Student: The target is the tRNA threonylcarbamoyladenosine biosynthesis protein TsaE: MTSLNFTLKNIHQAAQFVLKHAQSNILCFHGQMGAGKTTLIKAIIAQLTGDGAQANSPTFGLVNEYTNENGETLAYHFDLYRIEDEAEALDMGIEEYLYGDKTVFLEWPEKISGLLPDASHYQIDIIDQNERKIGLK

The starting antibody Fv is: VH: QVKLVQSGAEVKKPGASVKVSCKASGYIFIFFDTAWVRQAPGQGLEWIGEIDLILDEINYAQKFQGRATMTADTSTSTVYMELSSLRSEDTAVYYCARNNLLEKALDVWGQGTTVTVSS VL: DIQMTQSPSSLSASVGDRVTITCQASQDIGKLLNWYQQKPGKAPKLLIYYARNLQSGVPSRFSGSGSGTDYTFTISSLQPEDIATYYCQQSISLPYTFGGGTKVEIK

Predicted complex (target, then binder):
Amino acid sequence: MTSLNFTLKNIHQAAQFVLKHAQSNILCFHGQMGAGKTTLIKAIIAQLTGDGAQANSPTFGLVNEYTNENGETLAYHFDLYRIEDEAEALDMGIEEYLYGDKTVFLEWPEKISGLLPDASHYQIDIIDQNERKIGLK
Amino acid sequence: QVKLVQSGAEVKKPGASVKVSCKASGYIFIFFDTAWVRQAPGQGLEWIGEIDLILDEINYAQKFQGRATMTADTSTSTVYMELSSLRSEDTAVYYCARNNLLEKALDVWGQGTTVTVSS
Amino acid sequence: DIQMTQSPSSLSASVGDRVTITCQASQDIGKLLNWYQQKPGKAPKLLIYYARNLQSGVPSRFSGSGSGTDYTFTISSLQPEDIATYYCQQSISLPYTFGGGTKVEIK
């Protein structure tokens, strides 16, 4: 299976698809603005924690750290839309996260294509108002 | 706490079938895959297959295809593995394990079920 | 199927020694390699995932490294409670496969 159609009602299937096909702790999400990248990432995190994850933003709102109910770091979520170049990403210390031992969710990974190690890449396409398609990229 | 509890030891004759159960607790059952791994006496670990309840996918190692059958009962959070046409070389400890898909690893294991096949 | 060749099959070392176990995959597995510890009479226990990431609660004397086809598991200072058999396992493709195991004993 290389792609899956989904809606908000069954978004957990898309979350499972992503996790099942992951071949790296770095998970990159491609798609146009409004495709549902952030919504899917939040659904994946909620599935892993049973809605117990707590977000905080230690670096000026550029990264969200999610912790489990025990306060242990589960994952980091970067939305790179507003980054202008790779130097800005380096200044925020992104390599510490990319080479760290925690899961990293990246939106707009093309902003740092020169800095990415091996990662799993996904494409989200808009089918209609309610339906999306997640696929391997 | 996250826990997998398996059914008790079984003694079977060649040609029979065995069905082992694995009851999950302490986590949302359908969000994780359940794998089965066996270990013959004095031998290493052998993956049998796994079941994904969200995607409705069941995968078996080729050598078990046609003999192993995995099912689940979501109302009791229990996975079953049935192995048919038993042979003496099927004598082993059978483990269920939770596949943590974020880690891509078997992060919680049941206690094991000893299956002995003898004439 | 991906074959996992683990070396050595057994070893004996003193408390405090550095212990090294190797695992070679028959093809590139992209660091999707796990290490398990199995003590006599017990189920296996996950120690390391993604080649080098320690599972929660695992002592820092355990470590992993490697890439491509060649992977290494190290115990920096062997302790009496580390007597066990250690297994590597690839998780890049089905069927998931294990190395043959390394039995670690104390002299």

Where do they meet?

Tutor: The heavy chain covers a helix bearing Q13, Q16, L19 and K20, plus nearby Q47 and L48. The light chain meets loops around Q23 and D101. Target residues have no prefix, while H: and L: mark the antibody's heavy and light chains, each numbered sequentially. All structures here are modelled, and the effects on binding are computed from them, not measured.

Student: H:D33 hydrogen-bonds to Q16 and pairs with K20, while H:L102 touches L19, L48 and T103. What does H:D33E + H:L102V do?

Tutor: The calculation is indifferent, so the start remains the running best. Glutamate keeps only K20, valine keeps only L48, and H:E50 loses its salt bridge to K20. These losses appear tolerable.

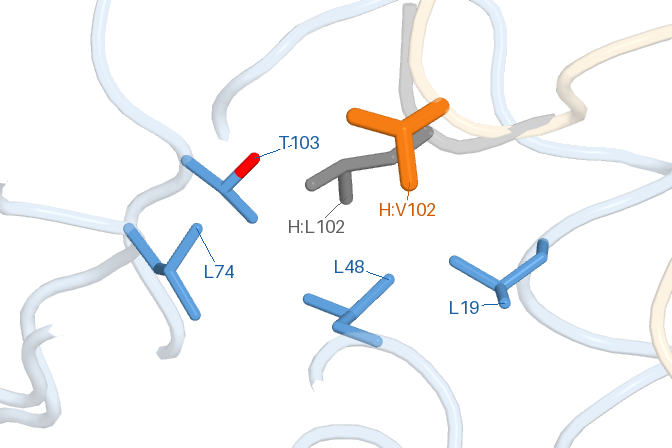
H:L102V beside L19, L48 and T103, with the old side chain gray, the new one orange and target residues blue. Here and below, any dashes link polar atoms that lie close in one sampled model; the text follows the consensus of the predictions, so the two can differ.

Student: H:L101 rests against Q16, L19 and K20, and L:L32 against Q23. How about H:L101F + L:L32V?

Tutor: That variant is disfavored. Phenylalanine keeps the same neighbors, valine only grazes Q23, and both the H:E50 bridge and H:K104's bond to the L19 backbone disappear. The bulkier ring may displace nearby side chains.

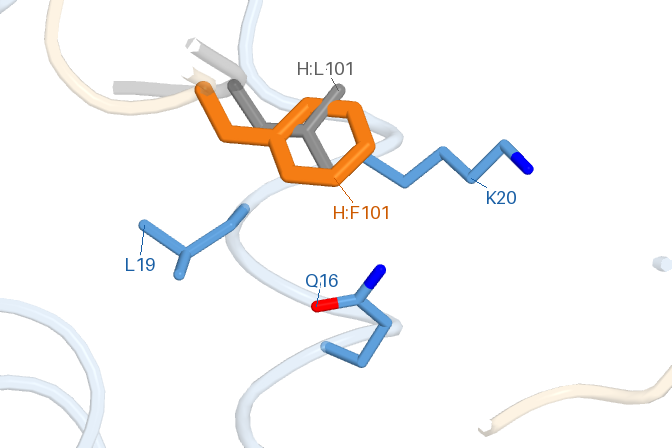
H:L101F with Q16, L19 and K20.

Student: And H:F31Y + L:I92R? The phenylalanine lies against Q47, and the isoleucine hardly reaches Q23.

Tutor: The calculation favors it, making it the running best. Tyrosine retains Q47, and arginine settles against Q23, perhaps through its longer reach. Either swap could be responsible.

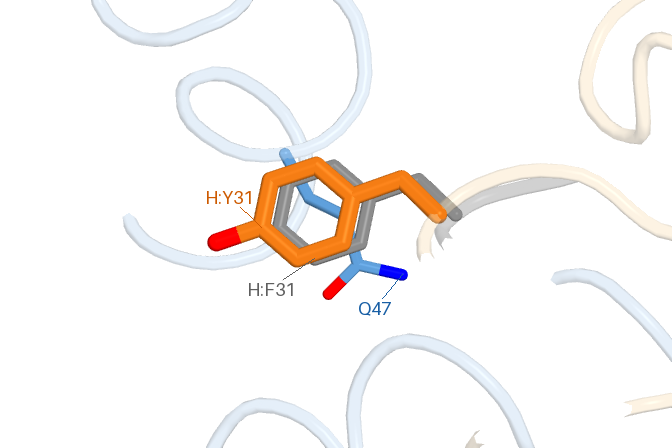
H:F31Y beside Q47.

Student: H:I54 touches H12, Q13 and Q16, and L:R92 now meets Q23. What about H:I54V + L:R92Y?

Tutor: It is neither favored nor disfavored, and is not kept. Both replacements preserve those contacts, which may explain the tie.

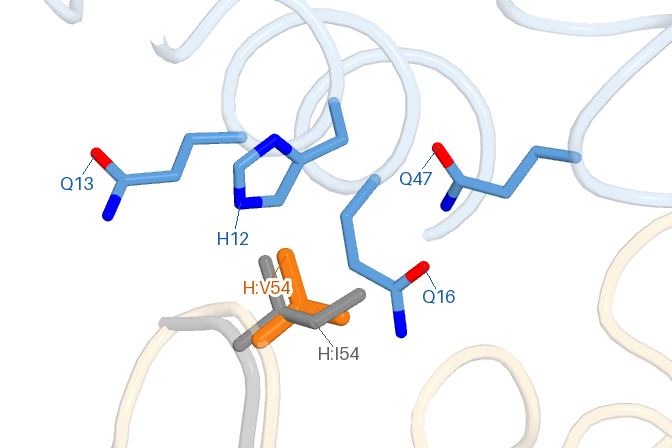
H:I54V near H12, Q13 and Q16.

Student: H:L101F + L:R52Y changes the leucine on the helix and an arginine bonded to the Y99 and G100 backbone. What happens?

Tutor: It is disfavored by the calculation. Phenylalanine stays on the helix, but tyrosine makes no lasting contact. H:E57 replaces H:E50 at K20, and backbone bonds to L19 and D101 go. Arginine probably suits the loop's carbonyls better, though the phenylalanine may share the blame.

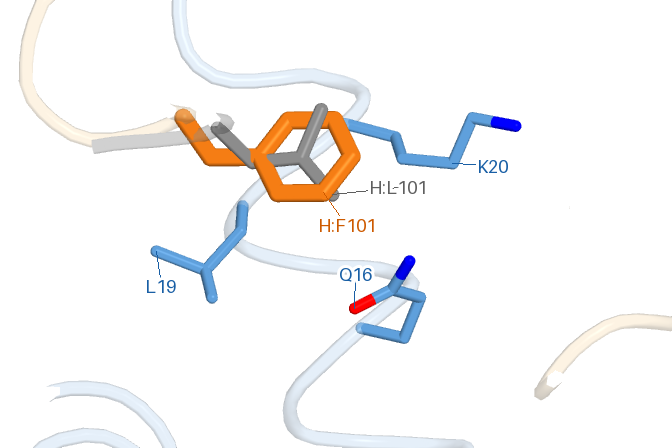
H:L101F alongside Q16, L19 and K20.

Student: What of H:D33W + H:L101S, where both old residues meet Q16 and K20?

Tutor: The calculation disfavors it. Tryptophan lies against L19 and K20, serine touches just L19, and H:E57 again takes over from H:E50. Removing a charge partner for K20 while shrinking its nonpolar cover is a plausible cost.

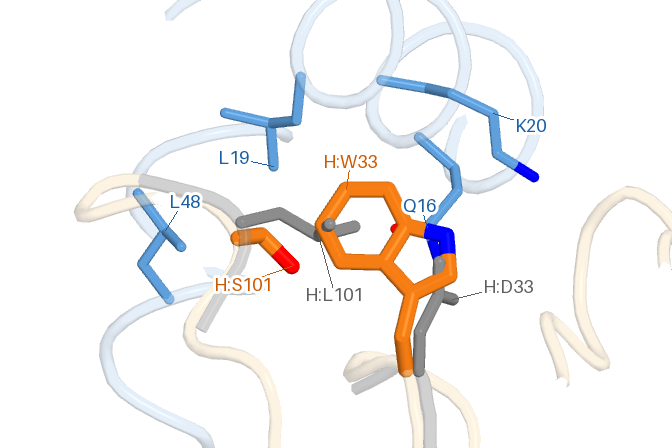
H:D33W and H:L101S with Q16, L19 and K20.

Student: H:D52 also bonds to Q16 and pairs with K20. How does H:D52S + H:L101P fare, with that same helix-facing leucine changed?

Tutor: It is strongly disfavored. Serine scarcely reaches Q16 or K20, and proline sits against L19 and L48. The missing salt bridge may matter, and proline could also distort CDR-H3.

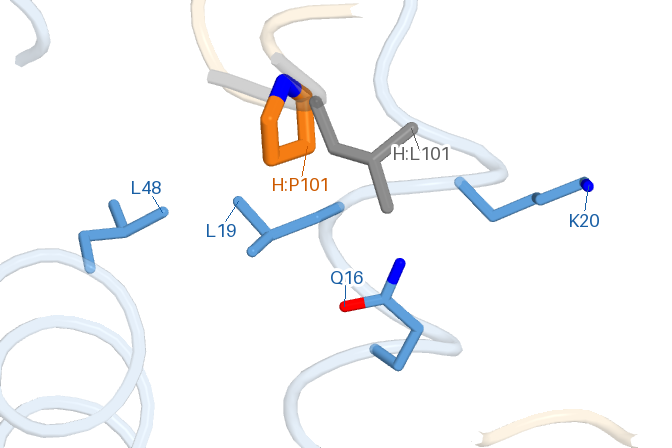
H:L101P among Q16, L19, K20 and L48.

Student: H:Y31 touches Q47, while H:E103 has no stable partner on the target. What about H:Y31F + H:E103L?

Tutor: The calculation has no real preference, so the running best stands. Phenylalanine keeps Q47 and leucine finds no partner, suggesting that neither the hydroxyl nor that charge matters much.

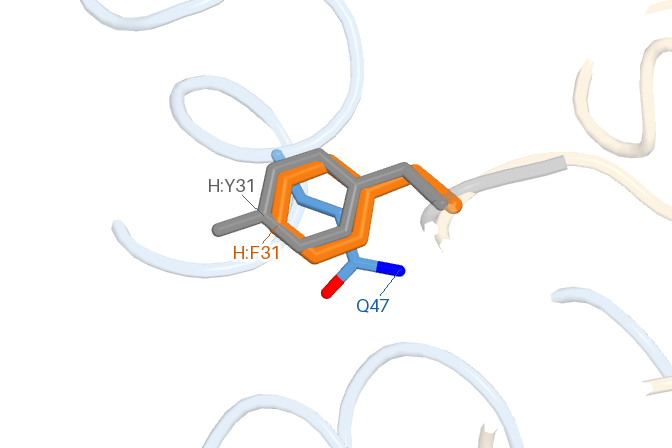
H:Y31F next to Q47.

Student: And H:I54L + H:L55T? Both old residues cover Q13 and Q16, with the isoleucine also reaching H12.

Tutor: This pair is heavily disfavored. Leucine misses H12, threonine leaves the target, and H:D33 loses its bond to Q16. A small polar residue at H:55 probably covers the helix poorly, though the swaps are not separated.

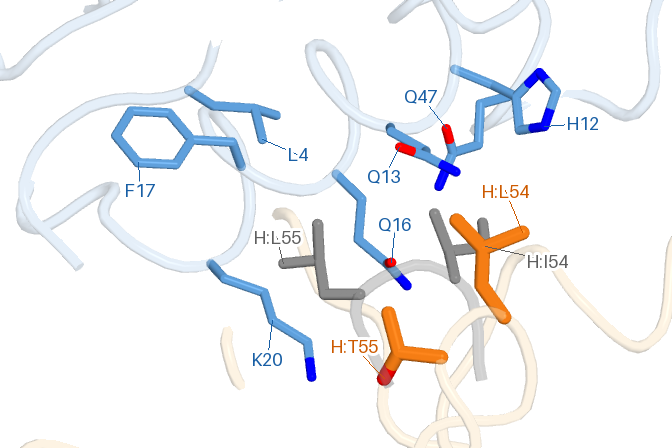
H:I54L and H:L55T near H12, Q13 and Q16.

Student: H:L55F + L:N53A changes that leucine on Q13 and Q16, plus an asparagine bonded to the D101 backbone. The result?

Tutor: It is favored by the calculation and becomes the running best. Phenylalanine adds target residues L4 and F17, and H:F32 gains L48. Alanine touches D101 without the hydrogen bond. Broader nonpolar contact plausibly outweighs that loss.

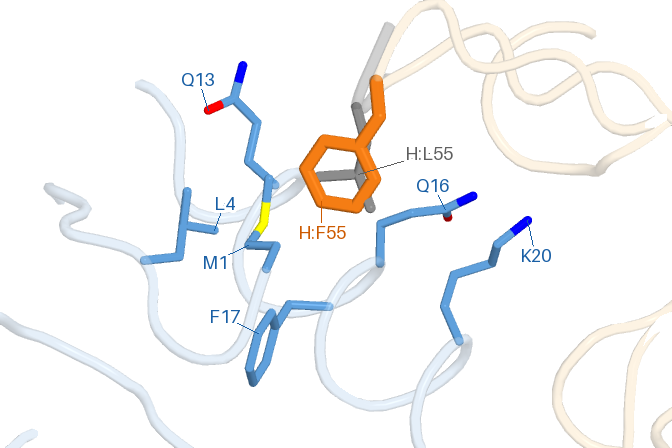
H:L55F with target L4, Q13, Q16 and F17.

Student: H:Y31 now touches H12 and Q47, and H:L102 sits against L48 and T103. What does H:Y31F + H:L102W give?

Tutor: The calculation strongly disfavors it. Phenylalanine keeps its neighbors and tryptophan adds A75 and F105, but H:D33 and H:D52 lose their Q16 bonds, and the H:E50 bridge goes. Since H:Y31F is tolerated earlier, the likelier cause is tryptophan's bulk disturbing the polar network.

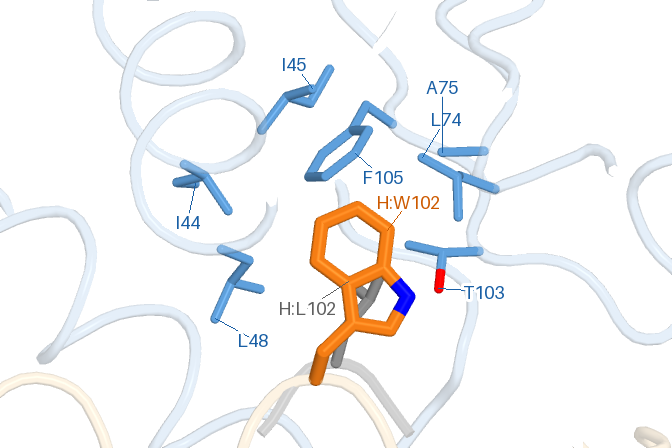
H:L102W among L48, A75, T103 and F105.

Student: How about H:Y31R + H:D52P, replacing that tyrosine and an aspartate that engages Q16 and K20?

Tutor: It is disfavored by a wide margin. Arginine bonds to the A46 and Q47 backbone, and L:R92 pairs with D118, but proline only brushes K20 and H:D33 loses its Q16 bond. The new bonds apparently cannot replace the aspartate's.

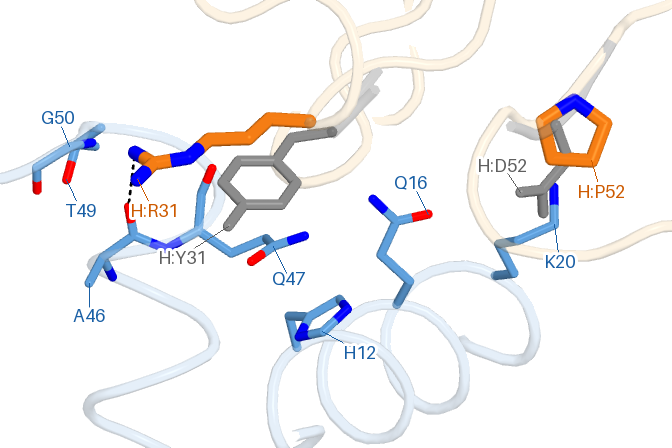
H:Y31R and H:D52P with Q16, K20, A46 and Q47.

Student: And H:L102I + L:S56K? The leucine meets L48 and T103, and the serine hydrogen-bonds to E72.

Tutor: The calculation disfavors this variant. Isoleucine keeps both neighbors, lysine touches E72 without bonding, and L:R92 gains a bond to Q23. These contacts do not clearly explain the result.

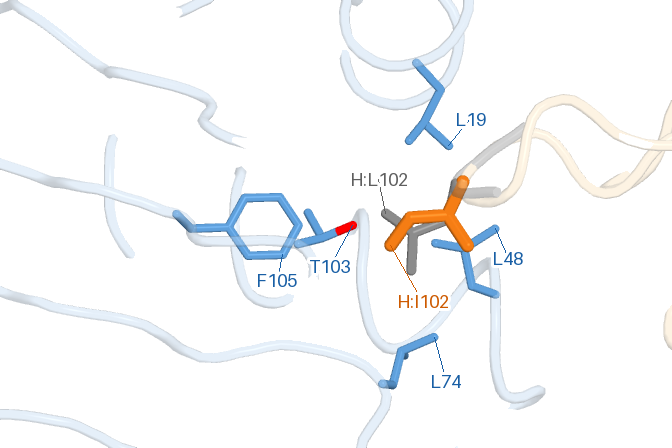
H:L102I near L19, L48 and T103.

Student: What about H:I54V + L:L32P, with the isoleucine on H12, Q13 and Q16 and the leucine on Q23?

Tutor: It is favored, giving a new running best. Valine drops H12, proline keeps Q23, and L:K31 gains hydrogen bonds to S24 and N25, although H:K104 loses its L19 bond. Given the earlier tie involving H:I54V, proline may help by repositioning CDR-L1.

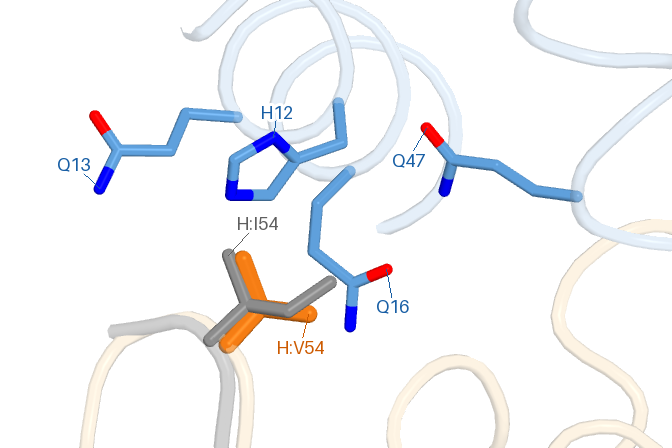
H:I54V alongside H12, Q13 and Q16.

Student: L:K31 bonds to S24, N25 and the D118 backbone, while framework residue L:Y49 just skims D101. How does L:K31I + L:Y49W do?

Tutor: The calculation favors it, and both swaps are kept. Isoleucine touches S24 but gives up lysine's bonds, and L:S56 loses its E72 bond. Tryptophan spreads across N25, D101 and K102, while L:R52 gains backbone bonds to L98 and G100. Better coverage of these loops may outweigh the losses.

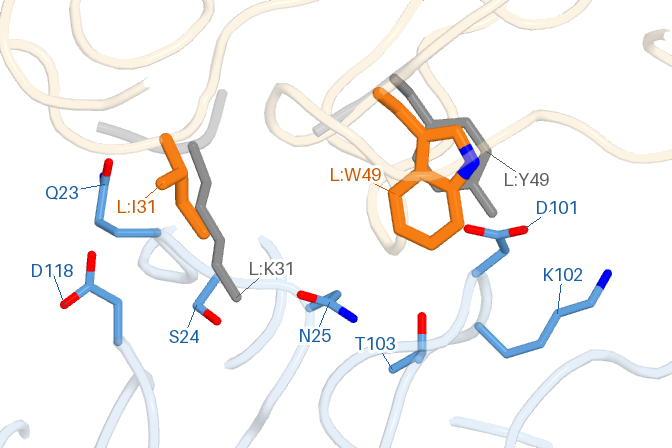
L:K31I and L:Y49W with S24, N25, D101 and K102.

Student: Which design is best overall?

Tutor: That last variant, which the calculation strongly favors over the start. It carries H:F31Y + H:I54V + H:L55F + L:K31I + L:L32P + L:Y49W + L:N53A + L:I92R: VH: QVKLVQSGAEVKKPGASVKVSCKASGYIFIYFDTAWVRQAPGQGLEWIGEIDLVFDEINYAQKFQGRATMTADTSTSTVYMELSSLRSEDTAVYYCARNNLLEKALDVWGQGTTVTVSS VL: DIQMTQSPSSLSASVGDRVTITCQASQDIGIPLNWYQQKPGKAPKLLIWYARALQSGVPSRFSGSGSGTDYTFTISSLQPEDIATYYCQQSRSLPYTFGGGTKVEIK

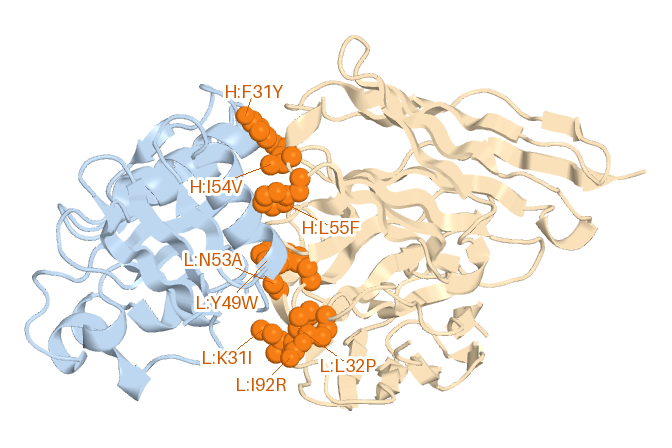
The final complex, with the target pale blue, the binder pale orange and side chains changed from the start as orange spheres.

Student: What does this target want from a binder?

Tutor: The predictions favor acidic side chains around Q16 and K20, at H:33 and especially H:52. Around them they favor nonpolar cover: phenylalanine at H:55, valine or isoleucine at H:54, leucines at H:101 and H:102, and an aromatic ring at H:31. On the loops, the preferred combination has proline at L:32, tryptophan at L:49 and arginine at L:52 reaching the backbone.

They argue against removing those acids, putting large rings at H:101 or H:102, or using small polar residues at H:55 or H:101. Because the swaps come in pairs, each single-position preference remains an inference.